The target is a DUF5808 domain-containing protein from an Actinomycetes bacterium, possibly a single domain of it. Its site spans helices near both ends of the chain and the strands and loops between them. The binder was a helical minibinder of 84 residues.

Target sequence: MRRTNQLAAATAVALIGLAVLQERRKPPAQRSWHGHVLGFVPYDLRPPTVSRFRRAWWNPSDQRVFTERDFGVGWAVNLPSLVRFASEVLKAR

Starting binder sequence: SEAEEIREEAEELGEDDEDIEVVLAALDAIEDGSPKLEKLLAKKGYSSIPDIFIYAAYKNGQRGPLLGMLFFFVEEKKEEKKSQ

The two are predicted to dock like this:
């Protein structure tokens, strides 16, 4: 349990460090501060906004259960879509 | 590829681990649409929260989150075995 939390934190810090390094290697005019590391892990280091927060965590019109995180590294869970998915799985039994 | 690395590490940990079985079945489902993941979860049930998230990513076709979760799972199991 405690080692799992330490592993998750260390992984997140490492991925954020890679994202910062990736942005710093670009000319300043080309730095967008969002994108992907390792080819598939999203990151977004721009200042958070309510609009991006809502699109990541509460977007009823988006069918995706997993969305790109609005701030940080990795994915967020689109709660309305997760609830719909879970309901459908439980009813289909 | 990311999927091949995850598979190699999972196979080193052994297929008799319940969580590793889910990982391998998910990888097979990604690669060729194998029904193993659905059959395994139907038999096992959704006994842990990660099983639900893995299935959701697979059914919604979200390869990125799926691979991310599988990778983290395998690394977590690796750390558990090191401490034994």
């Amino acid at each position: 349990m405690r080692r799992t939390n330490q592993l998750a934190a260390a992984t997140a810090v490492a991925l954020i460090g890679l994202a910062v390094l990736q942005e710093r290697r670009k000319p300043p005019a080309q730095r967008s501060w969002h994108g992907h590391v390792l080819g598939f892990v999203p990151y977004d280091l721009r200042p958070p906004t309510v609009s991006r927060f809502r699109r990541a965590w509460w977007n009823p019109s988006d069918q995706r259960v997993f969305t790109e995180r609005d701030f940080g590294v990795g994915w967020a869970v689109n709660l309305p879509s997760l609830v719909r998915f879970a309901s459908e799985v439980l009813k289909a039994r | 590829s990311e999927a091949e690395e995850i598979r190699e590490e999972a196979e080193e940990l052994g297929e008799d681990d319940e969580d590793i079985e889910v990982v391998l079945a998910a990888l097979d489902a990604i690669e060729d649409g194998s029904p193993k993941l659905e059959k395994l979860l139907a038999k096992k049930g959704y006994s842990s929260i990660p099983d639900i998230f893995i299935y959701a990513a697979y059914k919604n076709g979200q390869r990125g989150p799926l691979l991310g979760m599988l990778f983290f799972f395998v690394e977590e199991k690796k750390e558990e075995k090191k401490s034994q």

All structures and changes in binding were computed, and none was checked by measurement. Each step mutated the reference, the best design up to that point, beginning with the starting binder.

The Q62N + P65A substitutions were predicted to reduce affinity greatly. Binder loop residue Q62 had lain against target R64 and F66 and hydrogen-bonded to the backbone of V65 and F66, while binder P65, in helix 5, had touched target F66 and W75. The variant could not be docked reliably. A shorter amide may have fallen short of the backbone, and alanine offered the aromatic rings less surface than proline.

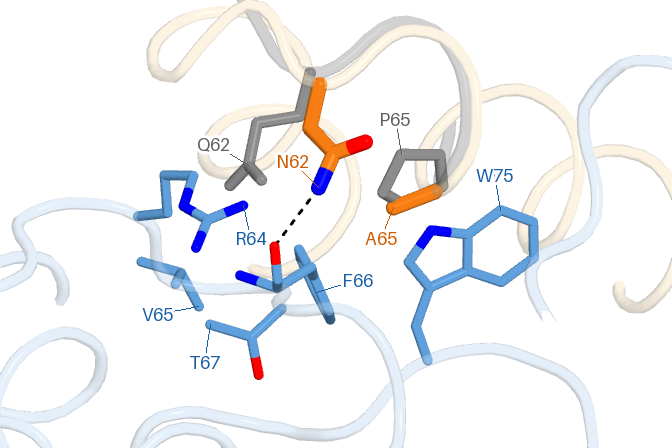
Q62N + P65A near target R64, V65, F66 and W75, with old side chains gray, new ones orange and target residues blue. Throughout, dashed lines are the polar contacts of just the one model drawn; the text goes by what most predictions agree on, which may be fewer bonds.

F53Y + K59Q + F72Q in the binder left predicted binding about as it was, and the reference stood. In helix 4, Y53 still met target F66 and L82, and Q59 still met target F85, so lysine's charge seemed dispensable. In helix 5, Q72 gave up phenylalanine's contacts with target L7 and A8, and binder E76 lost its hydrogen bond to target T4. These losses were apparently cheap, or were offset.

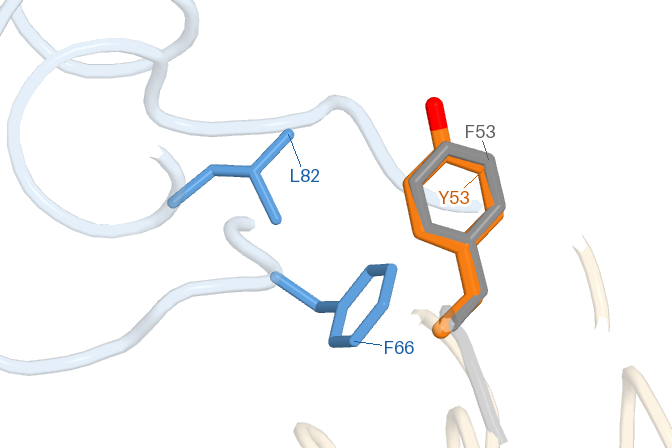
F53Y beside target F66 and L82.

For the binder in complex with the target, E2Y + Y55F + K59L was computed to be a strongly affinity-reducing change. Binder E2, in helix 1, had rested on target F40, binder Y55 on target F85 and V89, and binder K59 on target F85. Greasier side chains might have suited such partners, yet no dependable complex emerged, and the old contacts did not explain why.

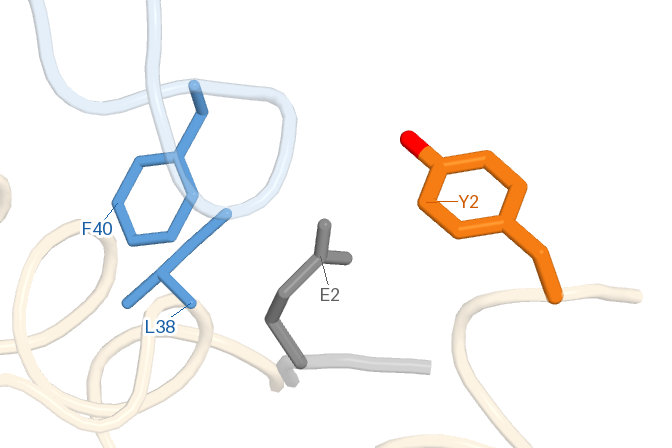
E2Y, overlaid on the reference pose, near target L38 and F40.

The A56W + A57W variant's predicted affinity decreased sharply, and its position on the target became uncertain. These helix 4 alanines had sat against target F85 and F66, respectively. Where a methyl group already reaches the partner, an indole may have no room, so crowding was the likely cause.

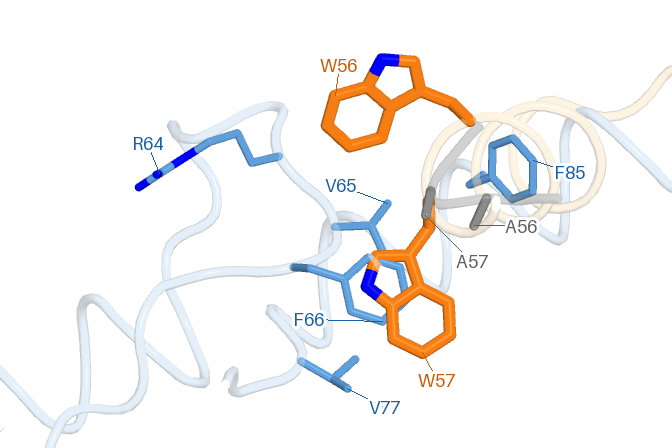
A56W + A57W, overlaid on the reference pose, near target V65, F66 and F85.

When F53D + N60D + P65Y was introduced, modelled binding weakened drastically, leaving no credible pose. Binder F53 had covered target F66 and L82, a nonpolar surface ill suited to a carboxylate. Binder N60 had only grazed target Q63, V65 and F85, and tyrosine put a large ring where P65 had fitted against target F66 and W75. Unwelcome charge and bulk could both have contributed.

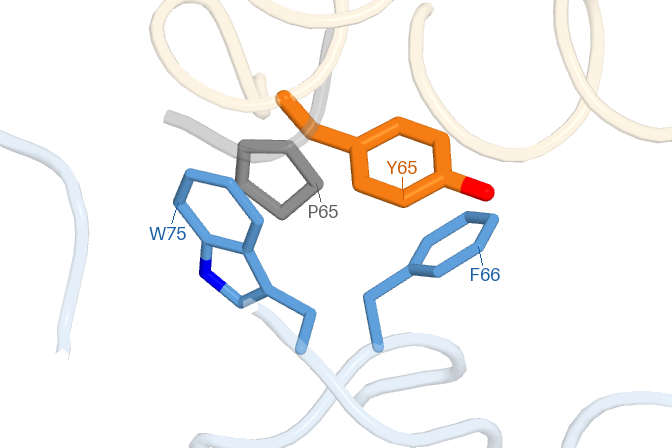
P65Y, overlaid on the reference pose, beside target F66 and W75.

With G64V + M69V, the binder was expected to hold the target far more loosely. In helix 5, G64 had skimmed target F40 and W75, and M69 had reached target F66. No trustworthy complex remained. Valine branches close to the backbone and is a mediocre helix former, so it may have crowded the first position and lacked reach at the second.

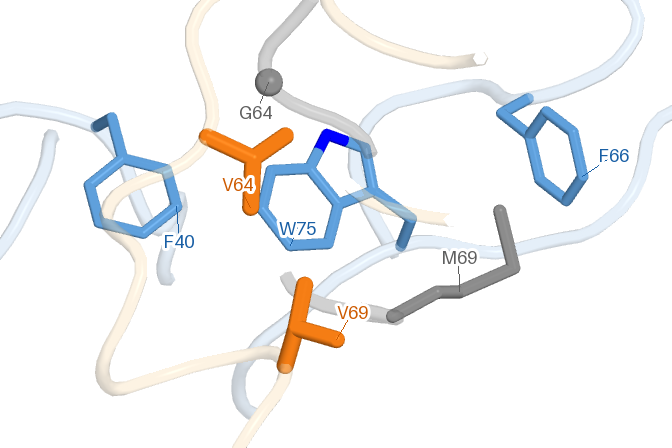
G64V + M69V, overlaid on the reference pose, near target F40, F66 and W75.

The Y46F + Y55F + A57Q substitutions cut predicted affinity severely and left the binding mode unresolved. Binder loop residue Y46 had touched target V89, and binder Y55 target F85 and V89. Neither hydroxyl had shown a hydrogen bond to the target, which made the longer, polar Q57, replacing an alanine against target F66, a plausible suspect. Y55F, however, had now appeared in two heavy losses.

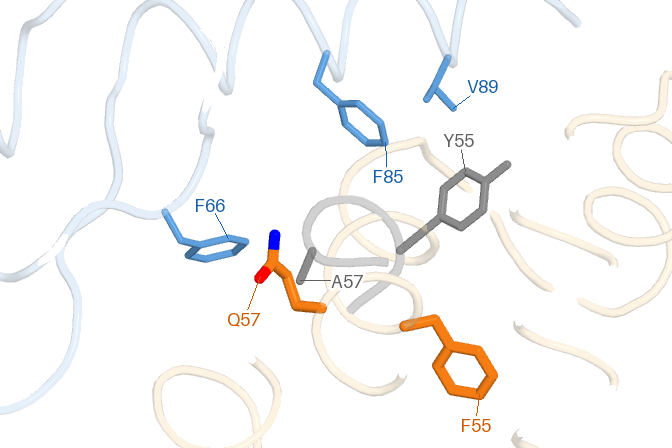
Y55F + A57Q, overlaid on the reference pose, near target F66, F85 and V89.

P65V + F72I + E79W in the binder greatly weakened computed binding, with no reliable placement. All three sat in helix 5, where P65 had met target F66 and W75, F72 had met target L7 and A8, and E79 had formed a salt bridge with target R3. Since position 72 had tolerated glutamine, the missing proline or the loss of charge seemed likelier causes.

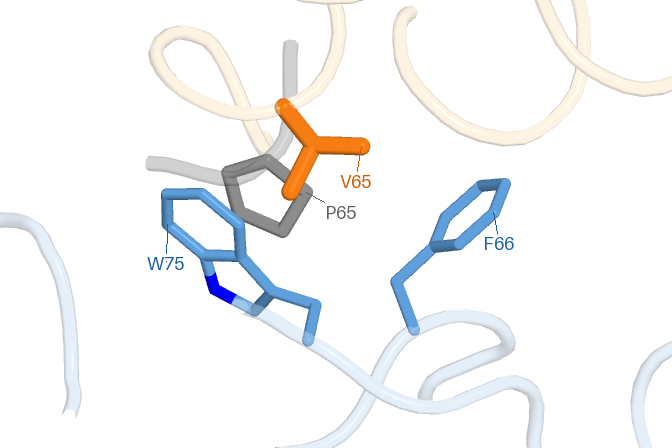
P65V beside target F66 and W75.

E2Q + K59P + Q62E was, by prediction, a strongly affinity-reducing change. No convincing complex preserved the contacts of binder E2 with target F40, binder K59 with target F85, or binder Q62 with the target's R64–F66 stretch. Proline lacks the backbone NH that helices rely on, so it may have distorted helix 4.

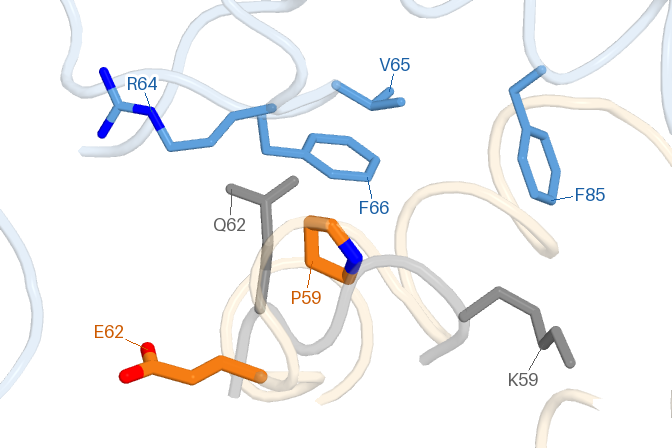
K59P + Q62E, overlaid on the reference pose, near target R64, V65, F66 and F85.

The I52M + Q62E + L67A variant's predicted affinity decreased, though less steeply. Binder E62 kept glutamine's packing and hydrogen bonds to the target backbone, so this mutation alone had probably not destroyed the previous variant's pose. Binder M52, like isoleucine, only brushed target F85. In helix 5, A67 settled against target F40, which leucine had hardly reached, while binder E2 lost that partner. The contacts offered no clear cause for the decline.

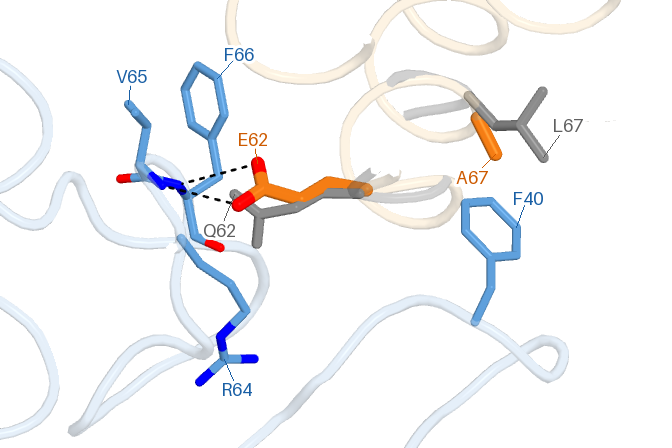
Q62E + L67A near target F40, R64, V65 and F66.

When Y55L + N60Q was introduced, modelled binding improved, and the variant became the reference. Binder L55 kept the contacts with target F85 and V89, so no ring was needed there. Where asparagine had been marginal, binder Q60 hydrogen-bonded to the backbone of target Q63 and V65 and lay along R64 and V65. Binder Y46 also gained target R93. Glutamine's extra methylene plausibly brought its amide within reach, although the two mutations were not tested separately.

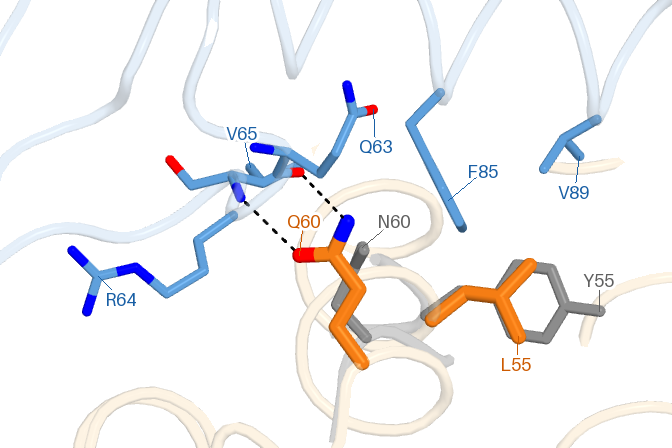
Y55L + N60Q near target Q63, R64, V65, F85 and V89.

With F53L + L55W + F73L, the binder was expected to hold the target more tightly, and all three mutations were carried forward. Binder L53 retained target F66 and L82 and added V77, perhaps fitting that nonpolar patch better than a flat ring. Binder W55 kept target F85 but lost V89, and position 73 made no lasting target contact before or after. Target R93 traded its contact with binder Y46 for a hydrogen bond to the backbone of binder G45.

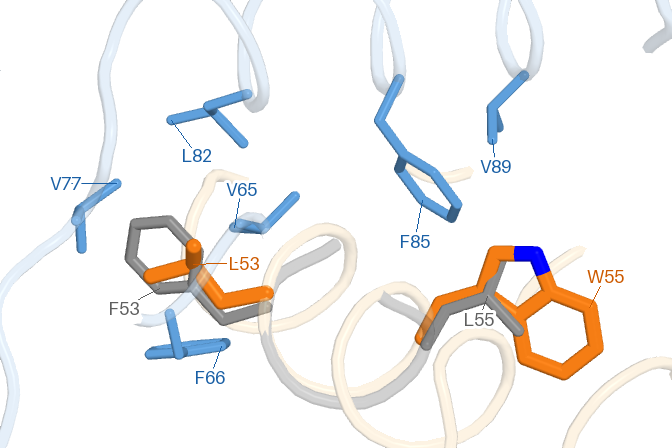
F53L + L55W near target F66, V77, L82, F85 and V89.

The A57M + E76F substitutions were predicted to reduce affinity greatly. Binder M57 still touched target F66, but binder M69 lost F66 and binder L53 lost target V77, suggesting that added bulk had pushed the surfaces apart. In helix 5, F76 stayed against target T4 without glutamate's hydrogen bond.

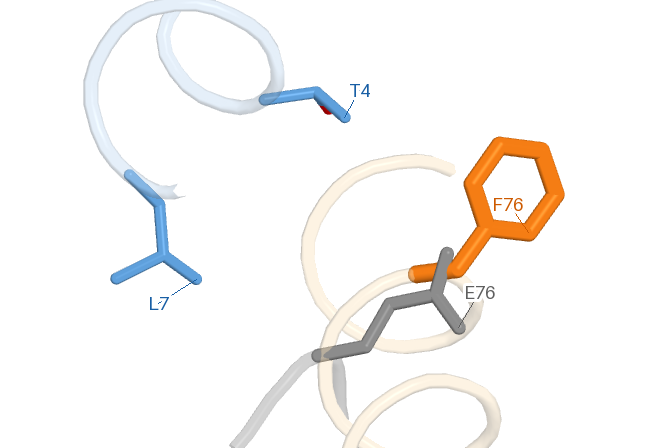
E76F beside target T4 and L7.

Q60M + E75T + E79D in the binder weakened computed binding sharply and gave no dependable complex. Helix 5 residues E75 and E79 had only skimmed target L7 and R3 in this reference. Methionine could not reproduce Q60's hydrogen bonds to the target backbone, the most evident explanation.

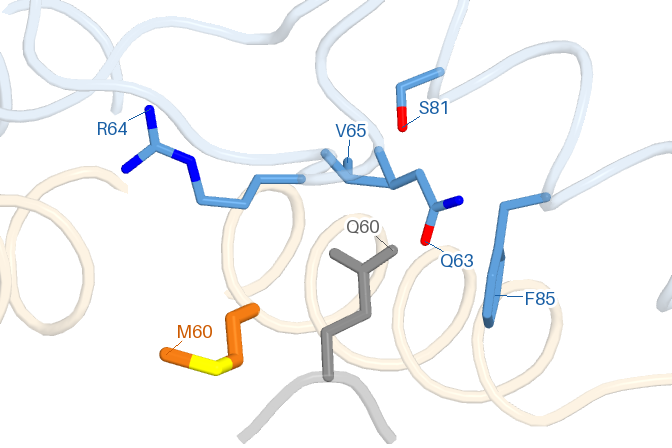
Q60M, overlaid on the reference pose, near target Q63, R64, V65 and F85.

K59L + Q62M + P65F was modelled as a strongly affinity-reducing change, with an uncertain pose. Binder K59 had leaned on target F85, binder Q62 had hydrogen-bonded to the backbone of target F66, and binder P65 had nestled against target F66 and W75. Removing an amide and enlarging a compact residue may both have hurt.

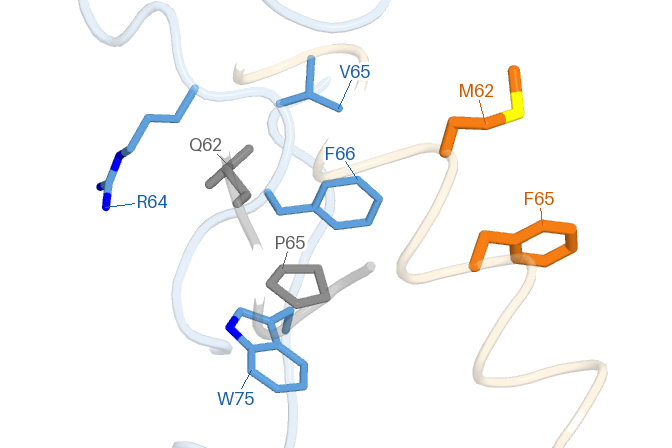
Q62M + P65F, overlaid on the reference pose, near target R64, V65, F66 and W75.

The F71M + E75L + E76A variant's predicted affinity increased, making it the reference. In helix 5, flexible M71 reached target F40, whereas phenylalanine had made no stable contact. Binder L75 and A76 only grazed target L7, and binder S83 gained target R3. The hydrogen bond to target T4 disappeared again, so its loss alone probably did not explain the A57M + E76F result. The new packing may have helped, but no mutation could be credited individually.

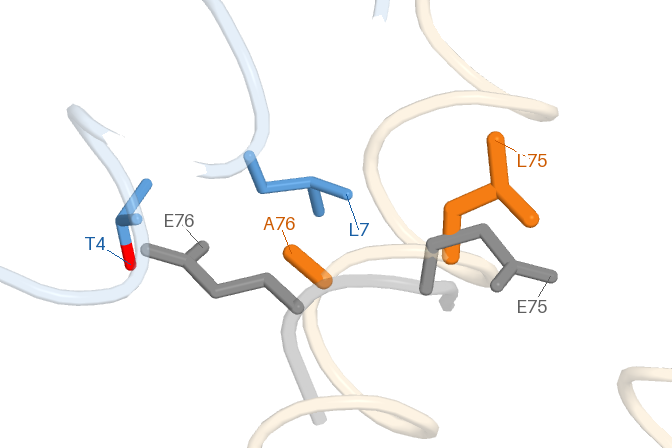
E75L + E76A beside target T4 and L7.

This design was the best overall and was predicted to bind far better than the start, with a confidently modelled interface. It carried F53L + Y55W + N60Q + F71M + F73L + E75L + E76A.

Final binder sequence: SEAEEIREEAEELGEDDEDIEVVLAALDAIEDGSPKLEKLLAKKGYSSIPDILIWAAYKQGQRGPLLGMLMFLVLAKKEEKKSQ

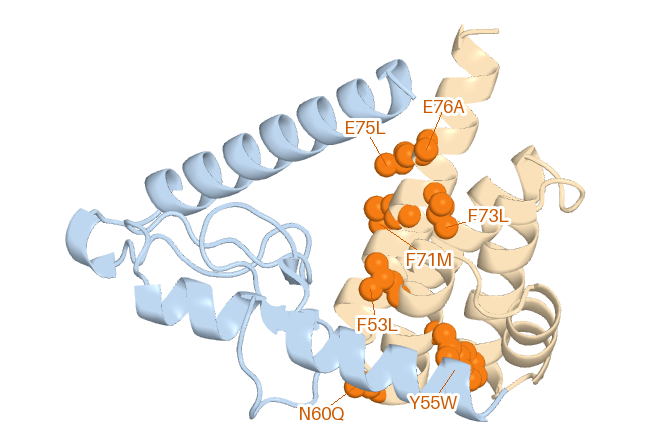
The whole final complex, with the target pale blue, the binder pale orange and side chains that differ from the start as orange spheres.

The predictions favored close nonpolar packing around target F66 and F85, with hydrogen bonds to the target's Q63–F66 backbone. On the binder, that meant alanines at 56 and 57, leucine at 53, leucine or tryptophan at 55, and glutamines at 60 and 62. Proline at 65 and methionine at 69 completed the cover of target F66, and methionine at 71 reached target F40. Polar contacts with target R3 and T4 appeared expendable.

The predictions disfavored enlarging binder positions 56, 57 or 64, replacing P65, shortening Q62, removing the amide at 60 or 62, putting charge at 53, and placing proline in helix 4. Because every step combined mutations, these preferences remained inferences.